# Substitutions in a minibinder against ribonuclease P protein

Our target is the ribonuclease P protein component from Bacillota.

Target sequence: MLAKRYRLTKRGSFAYVYKKGETARGKHFTLVFVRGKDAPRIGVSVGNKVGHAVVRNKLKRRIRAVIGSKIRAIKPCQAIVAAKKDAAGLTFAEVESEICSLIAKSNLAIDEKKD

Starting binder: QEEYLSRAEGDRLFSEMFKEMLKANGLTLSTFGLSDYSKKNMNRNFHIWEAYMISKLDGEPFDVADGKEALAEYLANADDEDEDEDEDEEEENQ

Predicted starting complex, target first:
Amino acid sequence: MLAKRYRLTKRGSFAYVYKKGETARGKHFTLVFVRGKDAPRIGVSVGNKVGHAVVRNKLKRRIRAVIGSKIRAIKPCQAIVAAKKDAAGLTFAEVESEICSLIAKSNLAIDEKKD
Amino acid sequence: QEEYLSRAEGDRLFSEMFKEMLKANGLTLSTFGLSDYSKKNMNRNFHIWEAYMISKLDGEPFDVADGKEALAEYLANADDEDEDEDEDEEEENQ
């Protein structure tokens, strides 16, 4: 679960990140992000080509759970995890691995334990 | 203080991007059965716009049917507890 204070929820914040953000692309997800000065705020975008509402909401919950487990190791930012249409077929471990890779690739991982 | 834009600035930016989307694709509000850009209707517009931004991010042409489906799903599931709960503290508390 991703705590409410770490969620990007406002329409304007989504617009800002999509308009100005840098992009790190993975096989099933894309991370769009803007570096910030405050605690990270992460939003999730899952399009209707991924599946029906139940499938999309399940994928959103999974993505937020992964981010929540890593939130203390993410640098200040506003970011969006955008799912590609075949992302619903992934296991939890595959989702976790790819999202963590995108965070590292974006230079958003806090360096304490990772080089 | 974690916002880069005020709420008003953010909503203005979103509205401009939504209008840009309509213009770029030769669309109007009536394409989606919509009448105005008021703040009351921005959540409906947001879901259409999000479908567009996902296609753009993937390098795909915008499929208008995706926007219509996103709107229809929003309306069908418009108990919208998750979205309202996330924004309650900004509007309701003061």
């Amino acid at each position: 679960m991703l705590a409410k204070r770490y969620r990007l929820t406002k329409r304007g914040s989504f617009a800002y990140v999509y308009k100005k953000g840098e992009t790190a692309r993975g096989k099933h997800f894309t991370l769009v992000f803007v570096r910030g000065k405050d605690a990270p705020r992460i939003g999730v975008s899952v399009g209707n080509k991924v599946g029906h509402a139940v499938v999309r909401n399940k994928l959103k919950r999974r993505i937020r759970a992964v981010i929540g487990s890593k939130i203390r190791a993410i640098k200040p930012c506003q970011a969006i995890v955008a799912a590609k249409k075949d992302a619903a077929g992934l296991t939890f471990a595959e989702v976790e691995s790819e999202i963590c890779s995108l965070i590292a690739k974006s230079n958003l991982a806090i360096d304490e334990k990772k080089d | 203080q974690e916002e880069y834009l005020s709420r008003a600035e953010g909503d203005r930016l979103f509205s401009e991007m939504f209008k840009e989307m309509l213009k770029a694709n030769g669309l109007t509000l009536s394409t989606f059965g919509l009448s105005d850009y008021s703040k009351k209707n921005m959540n409906r517009n947001f879901h259409i716009w999000e479908a567009y931004m996902i296609s753009k991010l993937d390098g795909e042409p915008f499929d208008v049917a995706d926007g219509k489906e996103a709107l229809a799903e929003y309306l069908a599931n418009a108990d919208d507890e998750d979205e309202d709960e996330d924004e309650d503290e900004e509007e309701e508390n003061q």

Every structure and binding effect you will meet here was computed, not measured.

## Step 1: D63E

We began with the starting design as the reference. Its Asp63, in a loop, formed a salt bridge with target Lys49. For binding, D63E was predicted to be inconsequential. The binder repositioned, but glutamate kept the bridge, so either length of acid seemed to serve.

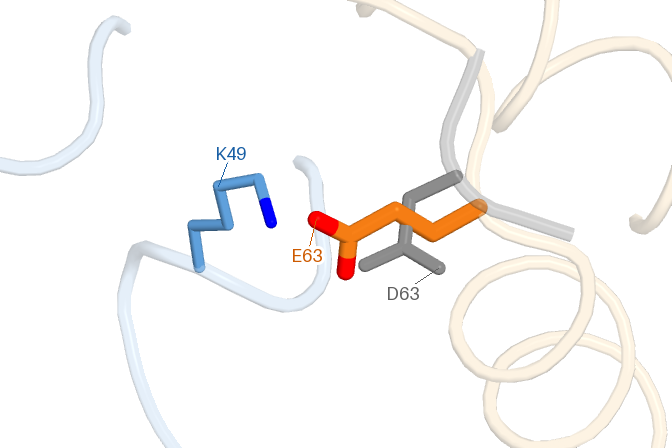
D63E beside target Lys49, with the old side chain gray, the new one orange and the target's residues blue. Here and below, any dashes link polar atoms that lie close in one sampled model; the text goes by what most predictions agree on, which may be fewer bonds.

## Step 2: E69A

Binder Glu69, in helix 3, hydrogen-bonded to target Asn48. With E69A, predicted binding appeared unaffected. Alanine still touched Asn48 without the hydrogen bond, which suggests that bond was worth little.

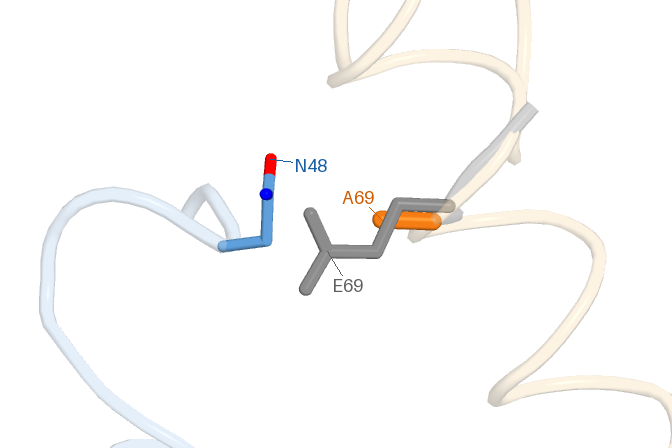
E69A beside target Asn48.

## Step 3: M53Q/I54Q

In binder helix 2, Met53 lay against target Tyr18, and Ile54 against target Ser45 and Val46. The computed verdict on M53Q/I54Q was no real change. Gln53 still met Tyr18, and Gln54 hydrogen-bonded to Ser45 as the binder shifted. That polar contact may have offset the lost hydrophobic packing.

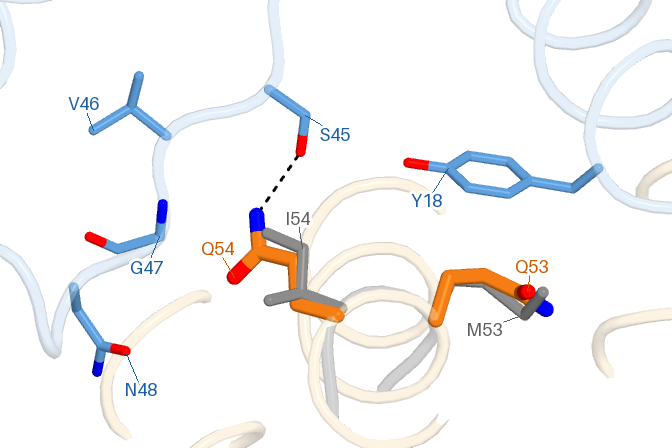
I54Q and M53Q with target Tyr18, Ser45 and Val46.

## Step 4: Q1R/Y4W/D66W

Binder Gln1 had no lasting partner, and Tyr4 grazed target Gln78. Binder Asp66, in helix 3, hydrogen-bonded to target Asn48 and paired with target Lys49. For binding, Q1R/Y4W/D66W was predicted to be harmful.

Arg1 stayed free and Trp4 met target Arg41. Trp66 kept a backbone hydrogen bond to Asn48, but in the altered pose Lys49 lost its bridges to binder positions 63 and 66. That was a plausible cost, though three substitutions came together.

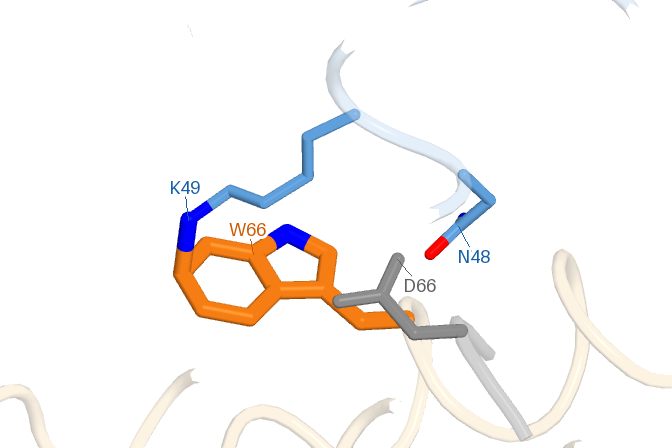
D66W beside target Asn48 and Lys49.

## Step 5: D66E

Next, the binder's Asp66, partner of target Asn48 and Lys49, changed alone. With D66E, modelled binding appeared about the same. Glutamate kept the salt bridge, and binder Glu60 replaced Asp63 as the lysine's other partner. Apparently these acids could stand in for one another.

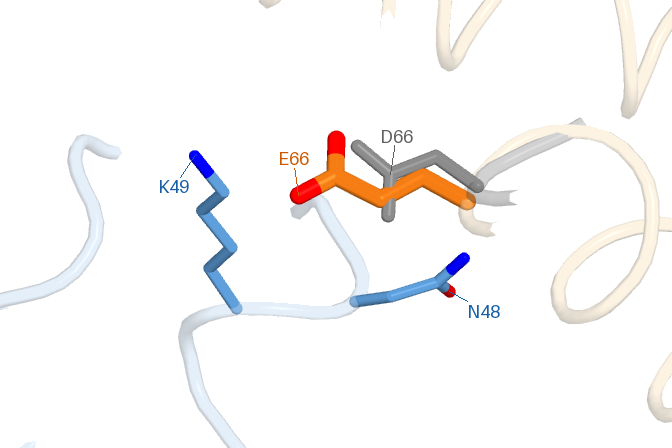
D66E beside target Asn48 and Lys49.

## Step 6: Q1Y/F46V/L57V

Binder Gln1 was free. In helix 2, Phe46 rested on target Arg11 and Phe14, while Leu57 lay against target Tyr18, Thr30 and Val32, with a backbone hydrogen bond to target Arg25. The computed verdict on Q1Y/F46V/L57V was detrimental.

Tyr1 reached target Lys37 and Val57 kept the leucine's partners, but Val46 fell short of target Phe14. I would suspect the missing aromatic ring, although valine also suits helices poorly.

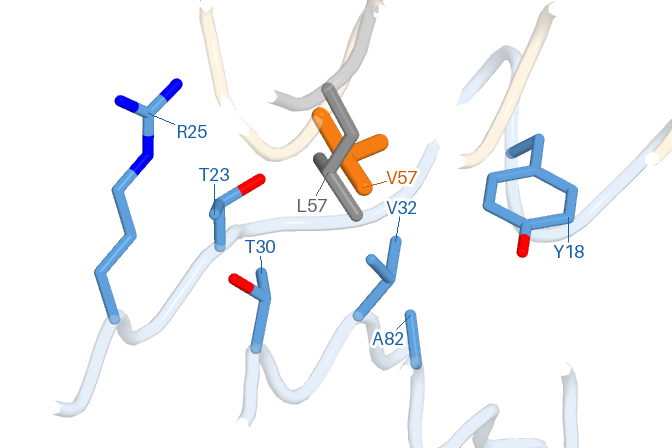
L57V among target Tyr18, Arg25, Thr30 and Val32.

## Step 7: G10S/L13M/W49V

In binder helix 1, Gly10 skimmed target Gly12, and Leu13 nestled against target Ala15, Tyr16 and Lys19. Trp49, in binder helix 2, covered target Phe14, Ala15 and Tyr18. For binding, G10S/L13M/W49V was predicted to be harmful.

Ser10 remained peripheral, Met13 lost Ala15, and Val49 held on to nothing. Removing the broad tryptophan ring from this hydrophobic patch was the likeliest cause, though it was not tested alone.

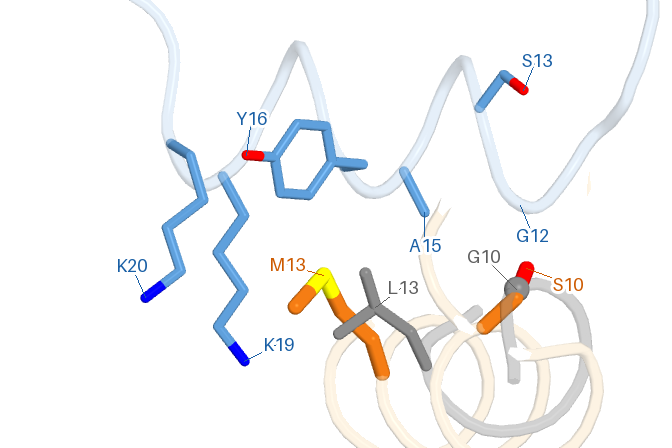
L13M and G10S near target Gly12, Ala15, Tyr16 and Lys19.

## Step 8: Y4H

Tyr4, in the binder's opening loop, only brushed target Gln78. With Y4H, predicted binding appeared unchanged. Histidine hydrogen-bonded to target Asp38, but at this edge of the interface, water probably competed for the same groups.

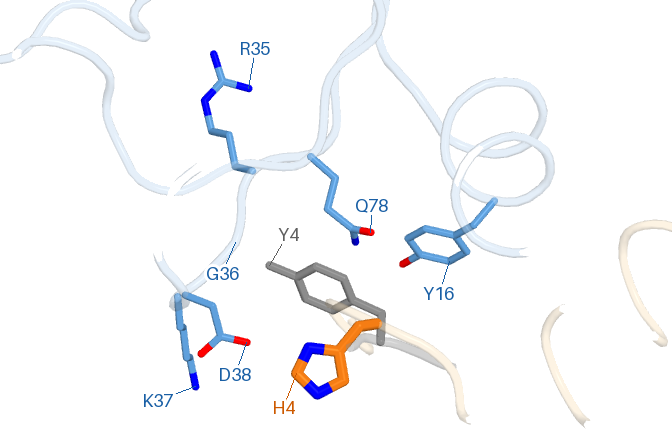
Y4H near target Asp38 and Gln78.

## Step 9: F46L/D66Y

We came back to binder Phe46, on target Arg11 and Phe14, and binder Asp66, on target Asn48 and Lys49. The computed verdict on F46L/D66Y was detrimental.

Leu46 touched only Arg11. Tyr66 could not form a salt bridge, and binder Asp63 lost its own, although Glu60 gained one with Lys49. Both the missing ring and the missing charge echoed earlier steps, and either could have been responsible.

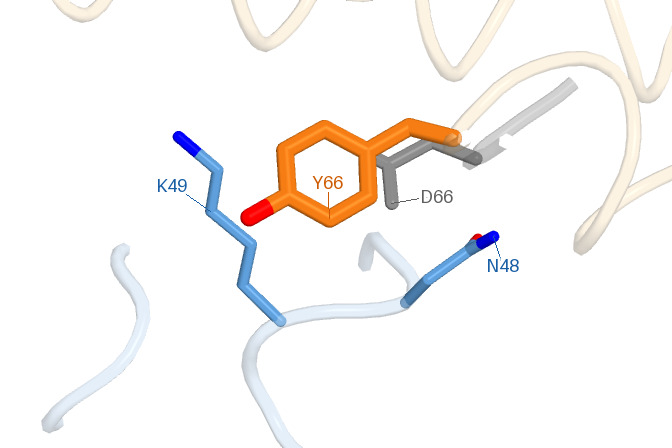
D66Y beside target Asn48 and Lys49.

## Step 10: L13H/I54T

Binder Leu13 sat against target Ala15, Tyr16 and Lys19, and binder Ile54 against target Ser45 and Val46. For binding, L13H/I54T was predicted to be very harmful.

The binder moved, and both new side chains made only glancing contact, so two patches probably loosened at once. Recall that glutamine was tolerated at position 54, so polarity there could hardly be the whole explanation.

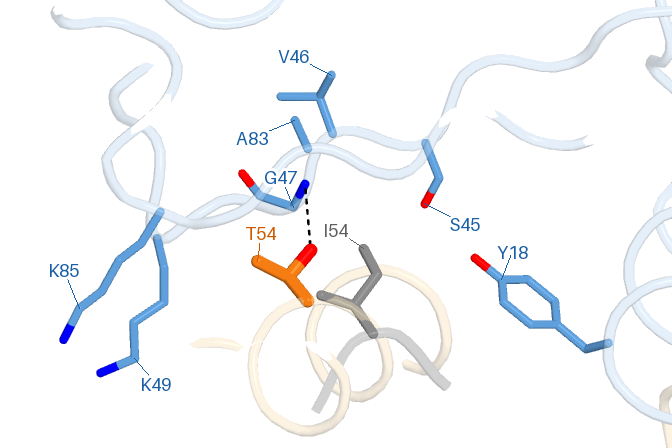
I54T near target Ser45, Val46, Gly47 and Ala83.

## Step 11: E2P/N43R/D80E

Binder Glu2 grazed target Gln78, Asn43 in helix 2 hydrogen-bonded to target Arg11, and Asp80, in the binder's acidic tail, had no stable partner. With E2P/N43R/D80E, predicted binding appeared enhanced, and this became the reference.

The binder settled differently, yet Pro2 and Glu80 made no lasting contact and Arg43 scarcely reached Arg11. The contacts did not explain the gain.

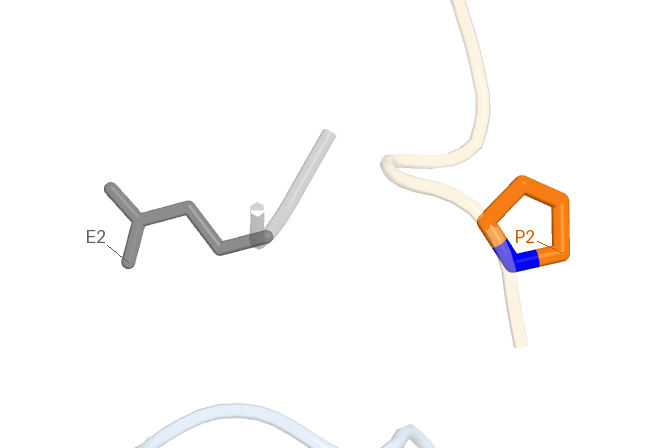
E2P, with the old binder laid onto the new pose and no target residue close enough to draw.

## Step 12: F14I/R43H/E50A

In the new reference, binder Phe14 leaned on target Arg11, and binder Arg43 just reached it. Binder Glu50 hydrogen-bonded to target Ser45. The computed verdict on F14I/R43H/E50A was strongly detrimental.

Ile14 still touched Arg11 and His43 hydrogen-bonded to it, while Ala50 lost Ser45. As the binder moved, its Asp11 and Met42 let go of Arg11, and its Trp49 left target Phe14. That wider disruption probably outweighed the new bond.

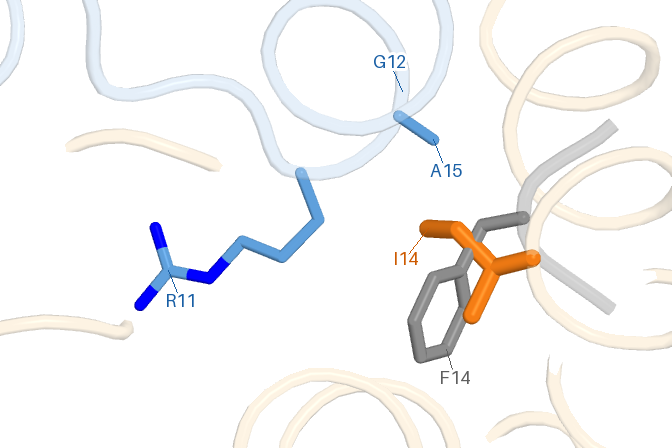
F14I near target Arg11, Gly12 and Ala15.

## Step 13: M53Q/E73R

Binder Met53 lay against target Tyr18, and Glu73, in binder helix 3, formed a salt bridge with target Arg56. For binding, M53Q/E73R was predicted to be beneficial, and it became the reference.

In an adjusted pose, Gln53 kept Tyr18, and binder Phe14 gained target Ala15. Arg73 hydrogen-bonded to target Asn48 and lay against Arg56 despite their like charges, as arginines can. Since M53Q appeared in a neutral pair earlier, I lean toward Arg73 as the cause, but neither was isolated.

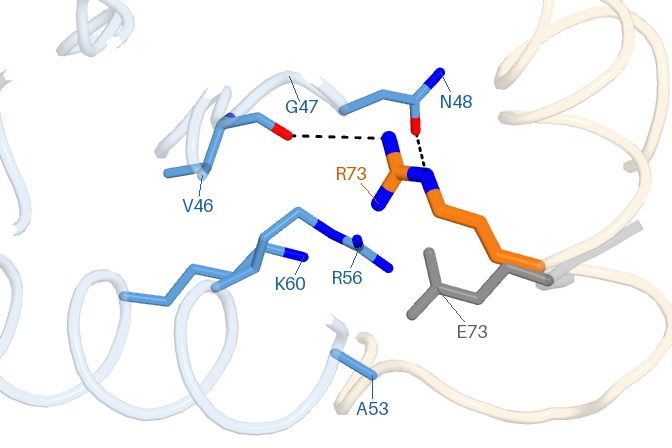
E73R near target Asn48, Ala53 and Arg56.

## Step 14: E50N

Glu50, in binder helix 2, still hydrogen-bonded to target Ser45. With E50N, modelled binding appeared unaffected. The shorter asparagine lost Ser45 and merely brushed target Phe14 and Tyr18. So that bond seemed dispensable, and its loss alone was unlikely to explain step 12.

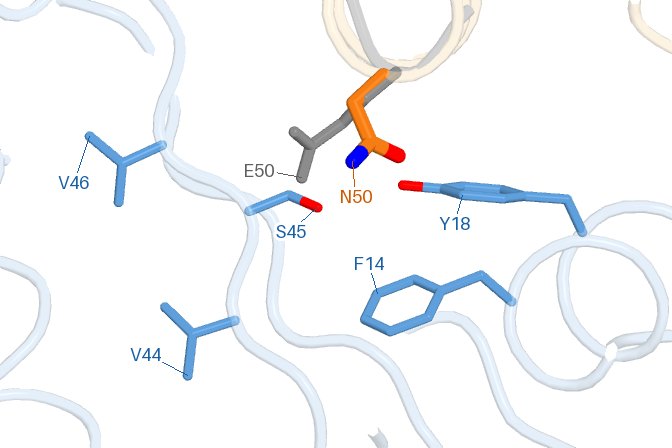
E50N near target Phe14, Tyr18 and Ser45.

## Step 15: N45A

Asn45, in binder helix 2, had no regular contact with the target. The computed verdict on N45A was beneficial, and it became the reference.

Alanine made no contact either, but Asp84 in the binder's tail gained a salt bridge to target Arg11 and a hydrogen bond to its backbone. Alanine favors helices more than asparagine does, so it may have steadied the helix carrying Phe46 and Trp49.

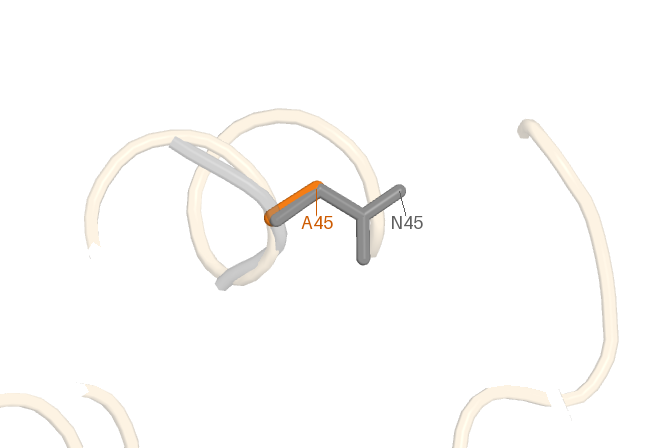
N45A, with no target residue close enough to draw.

## Step 16: E69Q/E89A

Binder Glu69 rested against target Asn48, and Glu89, far along the tail, was free. For binding, E69Q/E89A was predicted to be inconsequential. Gln69 kept the contact and Ala89 made none, so neither charge seemed necessary.

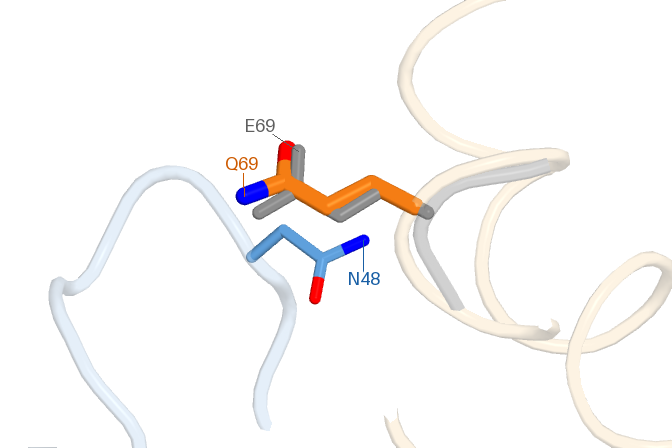
E69Q beside target Asn48.

## Step 17: Y4F/D11F/A78G

Binder Tyr4 now lay against target Gln78. Binder Asp11, in helix 1, paired with target Arg11, and binder Ala78 skimmed target Ala53 and Asn57. With Y4F/D11F/A78G, predicted binding appeared diminished.

Phe4 kept Gln78, but Phe11 and Gly78 had no lasting partners, and binder Met42 slipped off Arg11. The lost salt bridge was my main suspect, though glycine might also have loosened the chain.

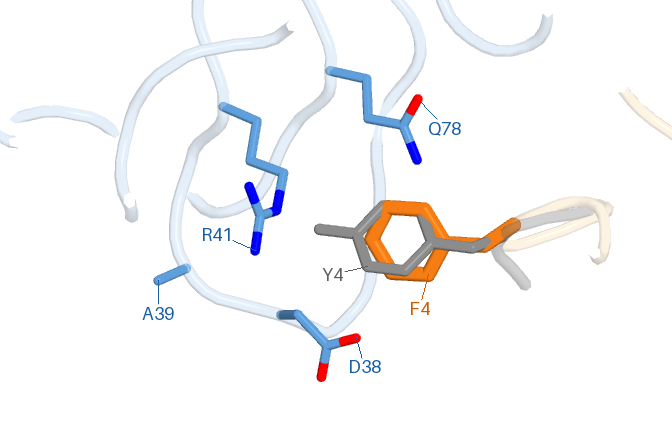
Y4F near target Asp38, Arg41 and Gln78.

## Step 18: L5F/E60R

Binder Leu5 touched target Tyr16, and binder Glu60 paired with target Lys49, both from loops. The computed verdict on L5F/E60R was little change. Phe5 lost Tyr16, and Arg60 lay beside Lys49 despite the repulsion. Perhaps the loops could adapt, with binder Asp66 still available to the lysine.

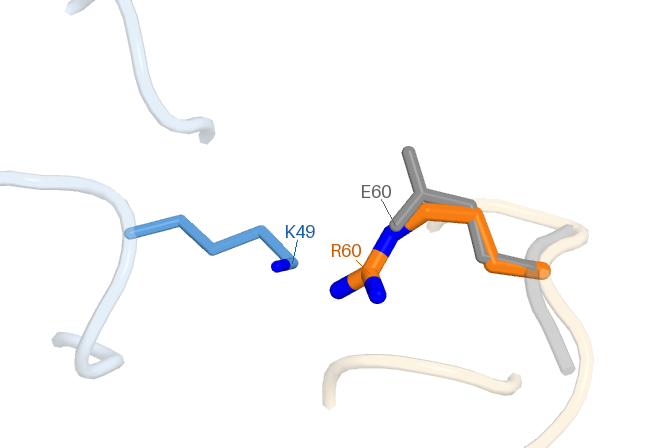
E60R beside target Lys49.

## The resulting design

The best design overall came from step 15 and carried E2P/N43R/N45A/M53Q/E73R/D80E. Its predicted binding was far better than the start's, and its interface was modelled with confidence.

Final binder: QPEYLSRAEGDRLFSEMFKEMLKANGLTLSTFGLSDYSKKNMRRAFHIWEAYQISKLDGEPFDVADGKEALARYLANADEEDEDEDEDEEEENQ

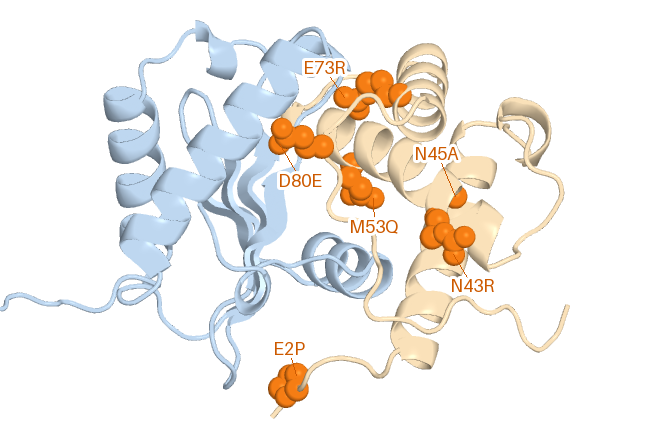
The whole final complex, with the target pale blue, the binder pale orange and the side chains that differ from the start as orange spheres.

## What this target wants from a binder

So what did the predictions favor? First, large hydrophobic side chains over target Phe14, Ala15, Tyr16 and Tyr18: on the binder, Leu13, Phe46 and Trp49. Every variant replacing one of these fared worse, though always alongside other substitutions. Binder Leu57 extended that surface to target Thr30 and Val32. Binder position 53 accepted methionine or glutamine, and position 54 isoleucine or glutamine.

Second, they favored acids facing the target's basic residues: binder Asp11 at target Arg11, and aspartate or glutamate at binder position 66 for target Lys49. In the final model, the binder's Asp79, Glu80, Asp82 and Asp84 also paired with target Arg7, Arg11, Arg56, Lys60, Arg61 and Arg64, though their individual worth went untested. Charge matching was not the whole story, because binder Arg73 beside target Arg56 belonged to a favored pair of substitutions. Alanine was preferred to asparagine at binder position 45, away from the target.

The predictions argued against shrinking the binder's aromatics at positions 14, 46 and 49, putting histidine at 13 with threonine at 54, or exchanging the acids at 11 and 66 for aromatic rings. They gave little reason to chase hydrogen bonds at binder positions 4, 50 and 69.